The target is a bacterial sigma-70 family RNA polymerase sigma factor.

Target sequence: MKFWAEVTRLSDIYRFTNKEEDLINVMEYMERYIGVSAKNAKHRSELYKLCIPYEDFISSFDLAVWEALETYAGQEKVEHTFKNIVLFRMNLAEKSVWRLYKSNTCDSADKNGISYDSARWNELDSNTCQQKDAGIDIEEAICYKEMLKNYIKKFPKQSKFILLLLQGYTSCEASKLCQWGSNYDEKSRKRAQRTKQHFKKFLNEMLCESL

Starting binder sequence: SKVLRKMLKKMLKRYIRTLDELLESAKDPLASKDEVDMFVRIVFHVMRQIKKILKYMKEKGIDPELVKKVEKVLKRVAKETKESVKKYEKRKSS

A model of the two together, with the target as the first chain:
Amino acid sequence: MKFWAEVTRLSDIYRFTNKEEDLINVMEYMERYIGVSAKNAKHRSELYKLCIPYEDFISSFDLAVWEALETYAGQEKVEHTFKNIVLFRMNLAEKSVWRLYKSNTCDSADKNGISYDSARWNELDSNTCQQKDAGIDIEEAICYKEMLKNYIKKFPKQSKFILLLLQGYTSCEASKLCQWGSNYDEKSRKRAQRTKQHFKKFLNEMLCESL
Amino acid sequence: SKVLRKMLKKMLKRYIRTLDELLESAKDPLASKDEVDMFVRIVFHVMRQIKKILKYMKEKGIDPELVKKVEKVLKRVAKETKESVKKYEKRKSS
């Protein structure tokens, strides 16, 4: 596909020059991709009877792409391609929007301090003037990083597959790279599905424990 | 620089529109507890995203007048959100 080749070229230019014009060239080139991604996310949310505005996905994806560019450009050595970084961050961004709109069976809204407790509101107000954006967004990033580190430590074989998926590889490609079989047959598909389900269950358990 | 400022302004305006729509929805006297809780959760999230953008703009010295305007909007939104929640609690707890 020529799309990702051009995105890679433009992101490499920004990484090399650090010029704002080159950052904008990537953002503008990806505008249609962001729009299609938001439409697909909106469609998926409607299948689950969620009323999530299209604009929420657009806003989340715009920020994710921008942050992915800064992450890519800030690498001393290229350890992760821009495609892998941006797909990872857009996936997390979509899930973050879903979490905002889902009914909470764990009662986590009260536990997260989004309750009507005025003491929590006063604390947030005092932080508005001094910025503490690092506290919440960094905490989410640190939390996902720590959960992933724990998963890698406990399940090294499965984590290889999961890391490849997070880098943007398909289940078929990741299965081949993990040497689970050269032919993505039923056995390999079932293993891939079980590994993805295992990772999701682990994240949910860790997230519930931290709330 | 001018194009970057336009992009950041576009992102900020979109988020602020979301905040205003959420505050309007939270004022609905027929809104359920779950709906108000959801609106509040989203307001907190969006305010955090705006603060990320503002932090970047402050560090780079981009458009200080817009930064001031948006900071005023954040203060207004925080106040109105608290007022809406307090009114809801008063209606449902009495």
């Amino acid at each position: 596909m020529k799309f990702w080749a051009e995105v890679t070229r433009l992101s490499d230019i920004y990484r090399f020059t650090n010029k704002e014009e080159d950052l904008i060239n990537v953002m503008e080139y990806m505008e249609r991709y962001i729009g299609v991604s938001a439409k697909n996310a909106k469609h998926r949310s409607e299948l689950y009877k969620l009323c999530i505005p299209y604009e929420d996905f657009i806003s989340s994806f715009d920020l994710a792409v921008w942050e992915a560019l800064e992450t890519y450009a800030g690498q001393e050595k290229v350890e992760h391609t821009f495609k892998n970084i941006v797909l990872f961050r857009m996936n997390l961004a979509e899930k973050s929007v879903w979490r905002l709109y889902k009914s909470n069976t764990c009662d986590s809204a009260d536990k997260n301090g989004i309750s009507y407790d005025s003491a929590r509101w006063n604390e947030l107000d005092s932080n508005t003037c001094q910025q503490k954006d690092a506290g919440i967004d960094i905490e989410e990033a640190i939390c996902y990083k720590e959960m992933l580190k724990n998963y890698i430590k406990k399940f090294p074989k499965q984590s290889k597959f999961i890391l490849l998926l997070l880098q943007g590889y398909t289940s078929c490609e990741a299965s081949k790279l993990c040497q689970w079989g050269s032919n993505y047959d039923e056995k390999s598909r079932k293993r891939a599905q079980r590994t993805k389900q295992h990772f999701k269950k682990f994240l949910n358990e860790m997230l519930c424990e931290s709330l | 620089s001018k194009v970057l400022r336009k992009m950041l302004k576009k992102m900020l305006k979109r988020y602020i529109r979301t905040l205003d729509e959420l505050l309007e929805s939270a004022k609905d006297p027929l809104a359920s507890k779950d709906e108000v809780d959801m609106f509040v959760r989203i307001v907190f999230h969006v305010m955090r995203q705006i603060k990320k953008i503002l932090k970047y703009m402050k560090e780079k010295g981009i458009d200080p007048e817009l930064v001031k305007k948006v900071e005023k909007v954040l203060k207004r939104v925080a106040k109105e959100t608290k007022e809406s929640v307090k009114k809801y609690e008063k209606r449902k707890s009495s």

All structures and changes in binding described here come from computational modelling of the interface, not from measurement.

## Variant 1: R17T and K82R

R17T shortens a binder arginine that grazes target Glu55. K82R replaces a lysine in the third helix that rests on target Trp121 and forms a salt bridge with Asp125. The predicted consequence is essentially preserved binding, and the starting design remains the incumbent.

Arg82 keeps these interactions and adds a hydrogen bond to the backbone of target Trp121, while Thr17 makes no stable contact. Contacts with target Leu23 and Tyr116 are lost elsewhere, possibly offsetting any gain.

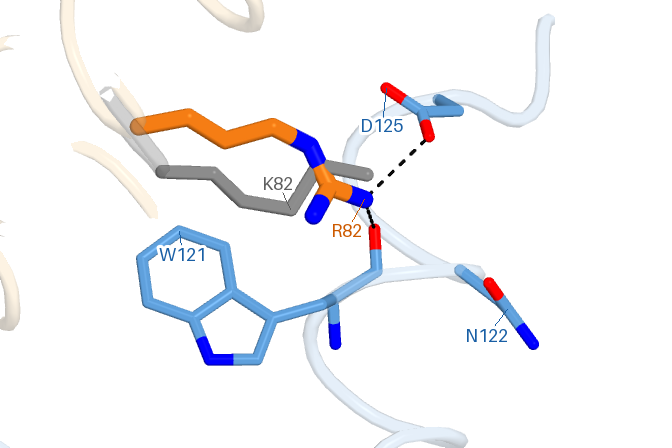
K82R beside target Trp121 and Asp125, with the old side chain in gray, the new one in orange and target residues in blue. Dashes in these pictures mark polar contacts in a single prediction; the text counts only contacts that most of the models share.

## Variant 2: S1Y, L4N, R14L and R17N

Binder Ser1 and Leu4 both meet target Glu20, and Arg17 lies at the edge of the interface. Binder Arg14 touches target Ile58, hydrogen-bonds to Ser59 and pairs with Asp62. Following these mutations, the binder is predicted to bind far more weakly.

No reliable complex emerges. Leucine cannot reproduce the polar interactions of Arg14, a plausible cause that cannot be separated from the other changes.

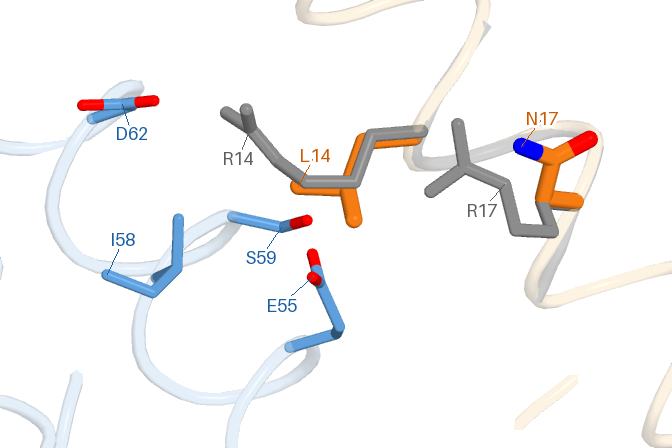
R14L and R17N, laid onto the earlier design's pose, near target Glu55, Ile58, Ser59 and Asp62.

## Variant 3: V40A and K51M

In the binder's second helix, Val40 rests against target Ile114, while Lys51 only brushes target Leu124 and Thr128. When V40A and K51M are introduced, predicted affinity falls.

The binder's placement becomes uncertain, so contacts cannot explain the result. Either the smaller hydrophobic surface at position 40 or the lost charge at 51 could contribute.

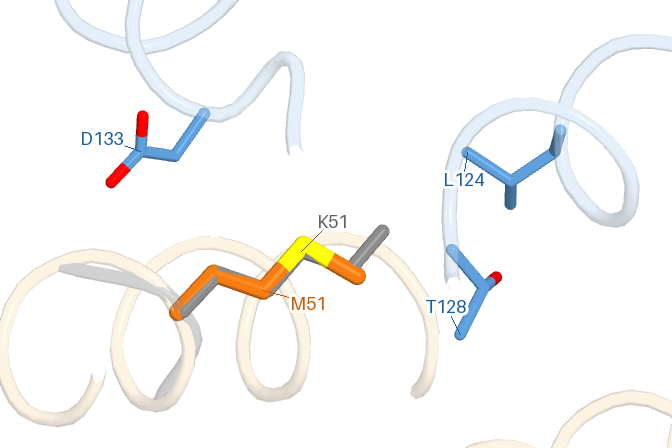
K51M, laid onto the earlier design's pose, near target Leu124, Thr128 and Asp133.

## Variant 4: I42E and F44M

Binder Ile42 lies against target Tyr101, and binder Phe44 against target Trp121 and Leu124. With I42E and F44M in place, the binder is predicted to underperform the incumbent by a wide margin.

The modelled arrangement is unreliable. Burying a glutamate against an aromatic ring would probably be costly, since the carboxylate sheds water without gaining a countercharge, although F44M may share responsibility.

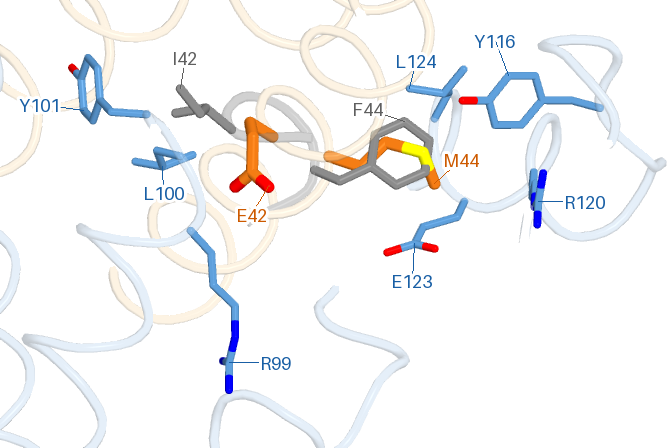
I42E and F44M with target residues including Leu100, Tyr101, Tyr116 and Leu124.

## Variant 5: V3A, R48P, Y56W and V85I

Binder Val3 touches target Ile24, Tyr56 meets target Trp66, and Val85 contacts target Tyr116 and Trp121. Binder Arg48 has no consistent partner. In the model, this variant behaves as a compromised binder.

It cannot be positioned with confidence. R48P is a reasonable suspect, because proline lacks the amide hydrogen needed within a helix and could distort the segment that carries much of the interface.

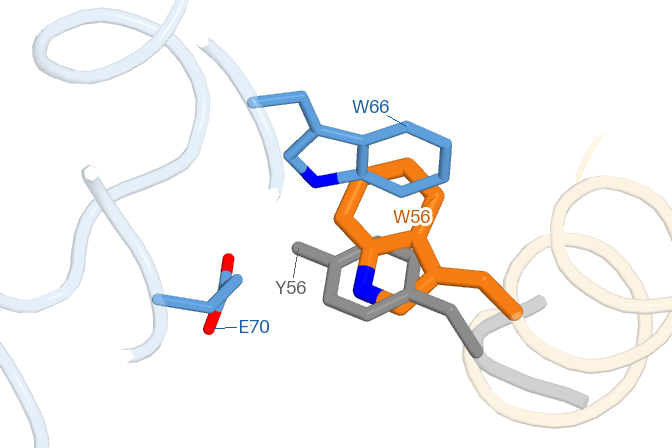
Y56W with target Trp66 and Glu70.

## Variant 6: L4F, R17H, M47H and K55E

Binder Leu4 contacts target Glu20, and Met47 has no steady partner. Binder Arg17 and Lys55 lightly touch target Glu55 and Asp133, respectively. The computed consequence of these mutations is greatly weakened binding.

There is no trustworthy geometry to inspect. Removing positive charge and adding a glutamate near acidic target residues may be unfavorable, as may the added bulk at position 4.

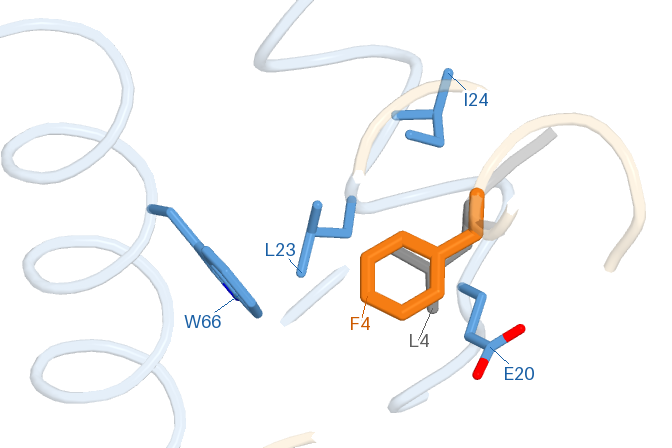
L4F with target Glu20, Leu23, Ile24 and Trp66.

## Variant 7: K52V and A78Y

Binder Lys52 forms a salt bridge with target Glu67, and binder Ala78 just reaches target Asp125. Following K52V and A78Y, the binder is expected to bind much more weakly.

The model settles on no dependable complex. Valine cannot keep the salt bridge and favors helices less than lysine, while tyrosine may crowd the space around position 78. Either could account for the decline.

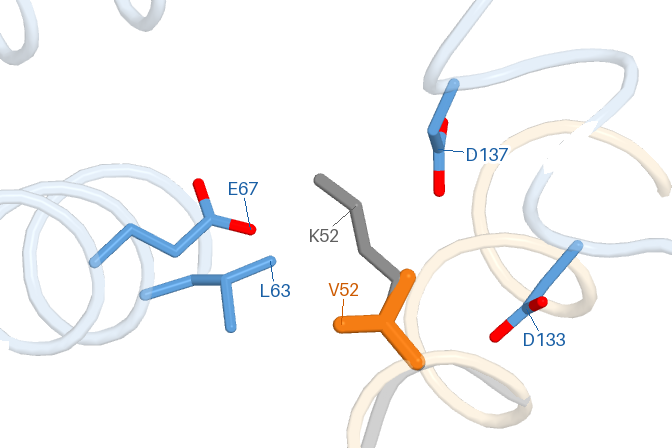
K52V, laid onto the earlier design's pose, near target Leu63, Glu67, Asp133 and Asp137.

## Variant 8: M11W and Y15R

In the binder's first helix, Met11 lies against target Asp62 and Leu63. One turn along, Tyr15 touches target Ser59 and hydrogen-bonds to its backbone. When M11W and Y15R enter the binder, predicted affinity rises sharply, and this variant becomes the incumbent.

Trp11 spans target Met27, Asp62 and Trp66, while Arg15 retains the interactions with target Ser59 and adds a salt bridge to Asp62. Binder Gln49 gains a hydrogen bond to target Ser60, although Met7 and Leu8 lose contact with target Leu23 and Trp66, respectively. The broad indole probably fills this largely hydrophobic site better, and arginine complements the adjoining acidic surface, but their separate contributions are unknown.

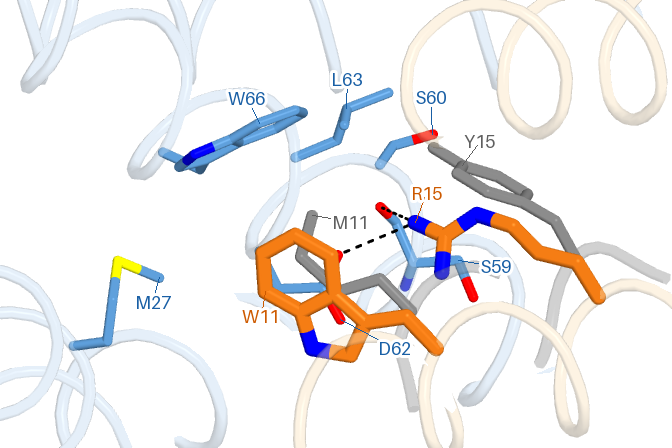
M11W and Y15R with target Met27, Ser59, Ser60, Asp62, Leu63 and Trp66.

## Variant 9: M38I and M47R

In the new incumbent, Met38 contacts target Tyr101 and Met47 rests on target Leu124. With M38I and M47R in place, the binder is predicted to fall far short of the incumbent.

Both contacts persist, and Arg47 adds hydrogen bonds to the backbone of target Glu123 and Leu124, so the contacts do not explain the loss. Branched isoleucine may fit position 38 less well than flexible methionine.

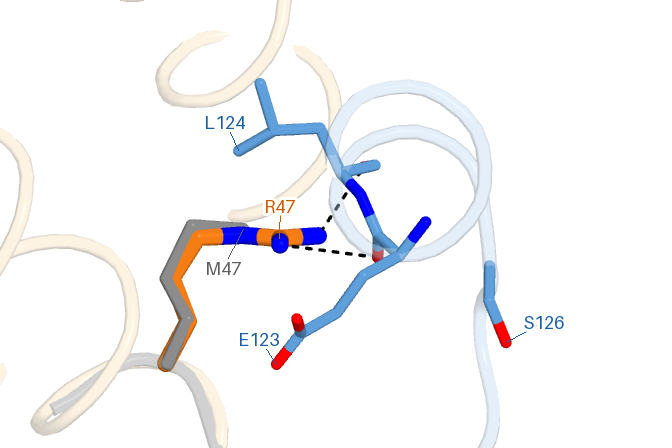
M47R with target Glu123, Leu124 and Ser126.

## Variant 10: I42V and M47R

M47R recurs beside target Leu124, now paired with I42V, which trims a side chain touching target Leu100 and Tyr101. This variant behaves computationally as an improved binder, and both mutations are carried forward.

Val42 retains contact with target Tyr101, and Arg47 hydrogen-bonds to the backbone of target Glu123, Leu124 and Ser126. Binder Trp11 gains target Leu63, while Arg15 shifts its salt bridge to target Asp56 and its backbone hydrogen bond to target Glu55. The contrast with variant 9 suggests that M38I was the liability there, without establishing which mutation helps here.

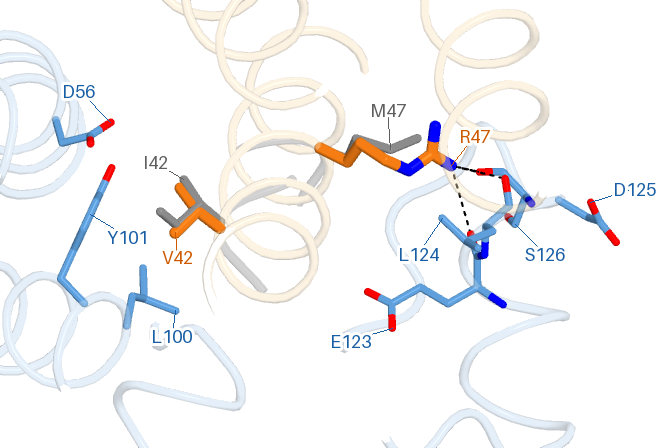
I42V and M47R with target residues including Leu100, Tyr101, Glu123, Leu124 and Ser126.

## Variant 11: V3A, D28K, F44I and K51R

Binder Val3 touches target Ile24, and Asp28 occupies a binder loop without stable target contact. Binder Phe44 now meets target Tyr116, Arg120, Glu123 and Leu124, while Lys51 bonds to the backbone of target Glu123 and Ser126 and lies along Asn127 to Cys129. Following these mutations, the binder is predicted to bind more strongly and becomes the incumbent.

Ala3 still reaches target Ile24, Lys28 remains unengaged, and Ile44 keeps its predecessor's partners except target Tyr116. Arg51 bonds to the backbone of target Ser126, which binder Arg47 releases, and touches target Cys129. The contacts offer no clear explanation, though added positive charge may suit this acidic region.

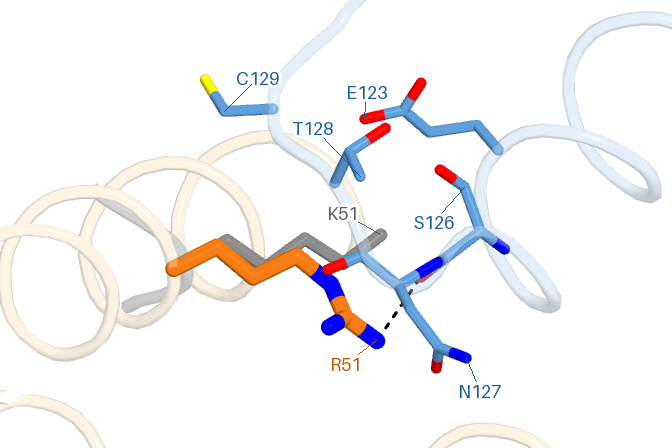
K51R with target Glu123 and Ser126 through Cys129.

## Variant 12: R47Y and K82Y

Binder Arg47 touches target Leu124 and bonds to its backbone. Binder Lys82 contacts target Trp121 and Leu124 and pairs with Asp125. When both become tyrosine, predicted affinity roughly holds, and the incumbent is retained.

The binder shifts position, leaving Tyr47 against target Leu124 without the hydrogen bond and Tyr82 with no lasting contact. The polar interactions at these positions therefore appear dispensable, at least when the binder can resettle.

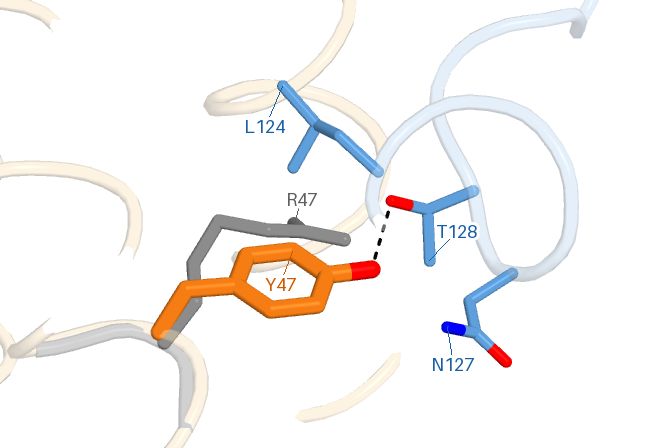
R47Y near target Leu124, Asn127 and Thr128, with the old binder laid onto the new pose.

## Variant 13: L4N and V40A

Binder Leu4 lies against target Glu20 and Ile24, and Val40 now against target Arg120. With L4N and V40A in place, the binder substantially underperforms the incumbent in the prediction.

These contacts survive, and Asn4 adds a hydrogen bond to target Glu20. Binder Arg15 and Arg17 also gain polar interactions, but Trp11 loses a hydrogen bond to target Asp62 and Arg14 no longer nestles against target Ile58 and Ser59. Reduced hydrophobic burial may unsettle the interface. Each mutation also appeared in an earlier unfavorable variant, though neither is tested alone.

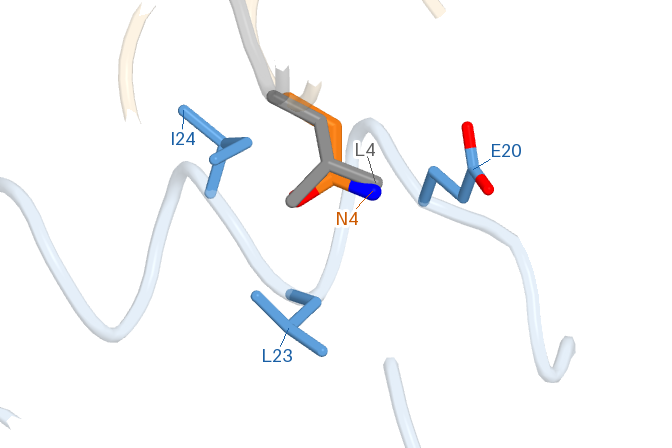
L4N with target Glu20, Leu23 and Ile24.

## Variant 14: A3M, R41Q, Y56R and K86I

Binder Ala3, Tyr56 and Lys86 touch target Ile24, Trp66 and Trp121, respectively. Binder Arg41 hydrogen-bonds to the backbone of target Leu100 and Lys102, close to the like charge of target Arg120. This variant is modelled as a severely compromised binder.

Met3, Arg56 and Ile86 keep their predecessors' partners, and Arg56 adds a salt bridge to target Glu70. Gln41 touches target Arg120 but forfeits the backbone bonds. Their loss may outweigh the relief of repulsion, although the other mutations could also contribute.

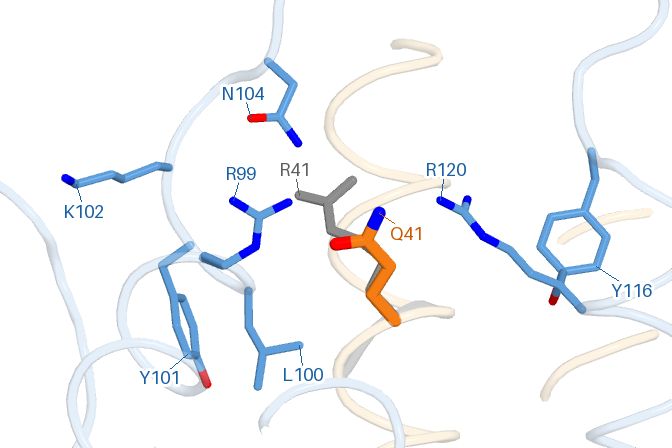
R41Q with target residues including Leu100, Tyr101, Lys102 and Arg120.

## Variant 15: M38Y, R48Q, I53V and Y56F

Binder Met38, Ile53 and Tyr56 contact target Tyr101, Leu63 and Trp66, respectively, while Arg48 now forms a salt bridge with target Glu123. The predicted consequence of these mutations is much weaker binding.

Tyr38 and Phe56 keep the same partners, Gln48 exchanges the salt bridge for hydrogen bonds to target Glu123 and Gln131, and Val53 meets target Trp66 instead of Leu63. Binder Trp11 moves toward target Ser59, losing Met27, Trp66 and its hydrogen bond to Asp62. This displacement and the lost charge pair are plausible causes.

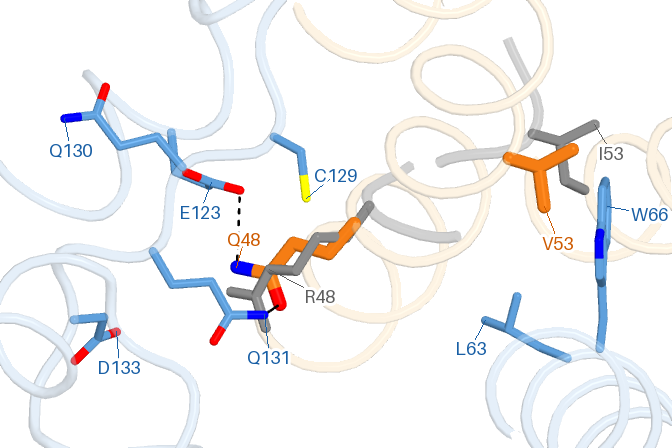
R48Q and I53V with target residues including Leu63, Trp66, Glu123 and Gln131.

## The resulting design

The best design is variant 11, which is predicted to bind far more strongly than the starting binder. It accumulates M11W, Y15R, I42V, M47R, V3A, D28K, F44I and K51R.

Final binder sequence: SKALRKMLKKWLKRRIRTLDELLESAKKPLASKDEVDMFVRVVIHVRRQIRKILKYMKEKGIDPELVKKVEKVLKRVAKETKESVKKYEKRKSS

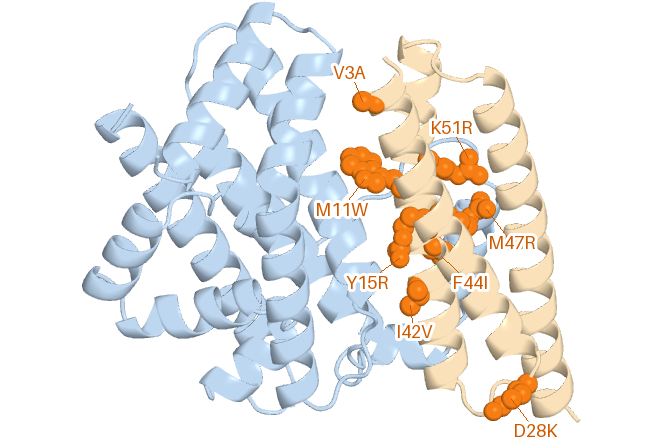
The whole final complex, with the target in pale blue, the binder in pale orange and side chains that differ from the start as orange spheres.

In the binder's first helix, the predictions favor tryptophan at position 11, against target Met27, Leu63 and Trp66, with arginines at 14 and 15 facing the target's acidic stretch from Glu55 to Asp62. Hydrophobic residues at 4 and 7 cover target Ile24, and Lys10 pairs with target Glu31.

In the second helix, they favor methionine at 38 and valine at 42 against target Tyr101, aliphatic residues at 40 and 44 near target Arg120, and Ile53 and Tyr56 against target Leu63 and Trp66. Arginines at 41, 47 and 51 reach the target backbone, while basic residues at 48 and 52 pair with target Glu123 and Glu67. The third helix covers target Trp121 and Leu124, although position 82, like 47, appears tolerant of substitution.

The predictions disfavor variants that put polar side chains at 4 or 42, replace Met38, shrink Val40, introduce proline into the second helix, or remove the positive charge at 14, 41, 48 or 52. These preferences remain inferences from combined mutations. Overall, the predictions favor close hydrophobic contact bordered by basic side chains, and an added hydrogen bond or salt bridge is no guarantee of improvement.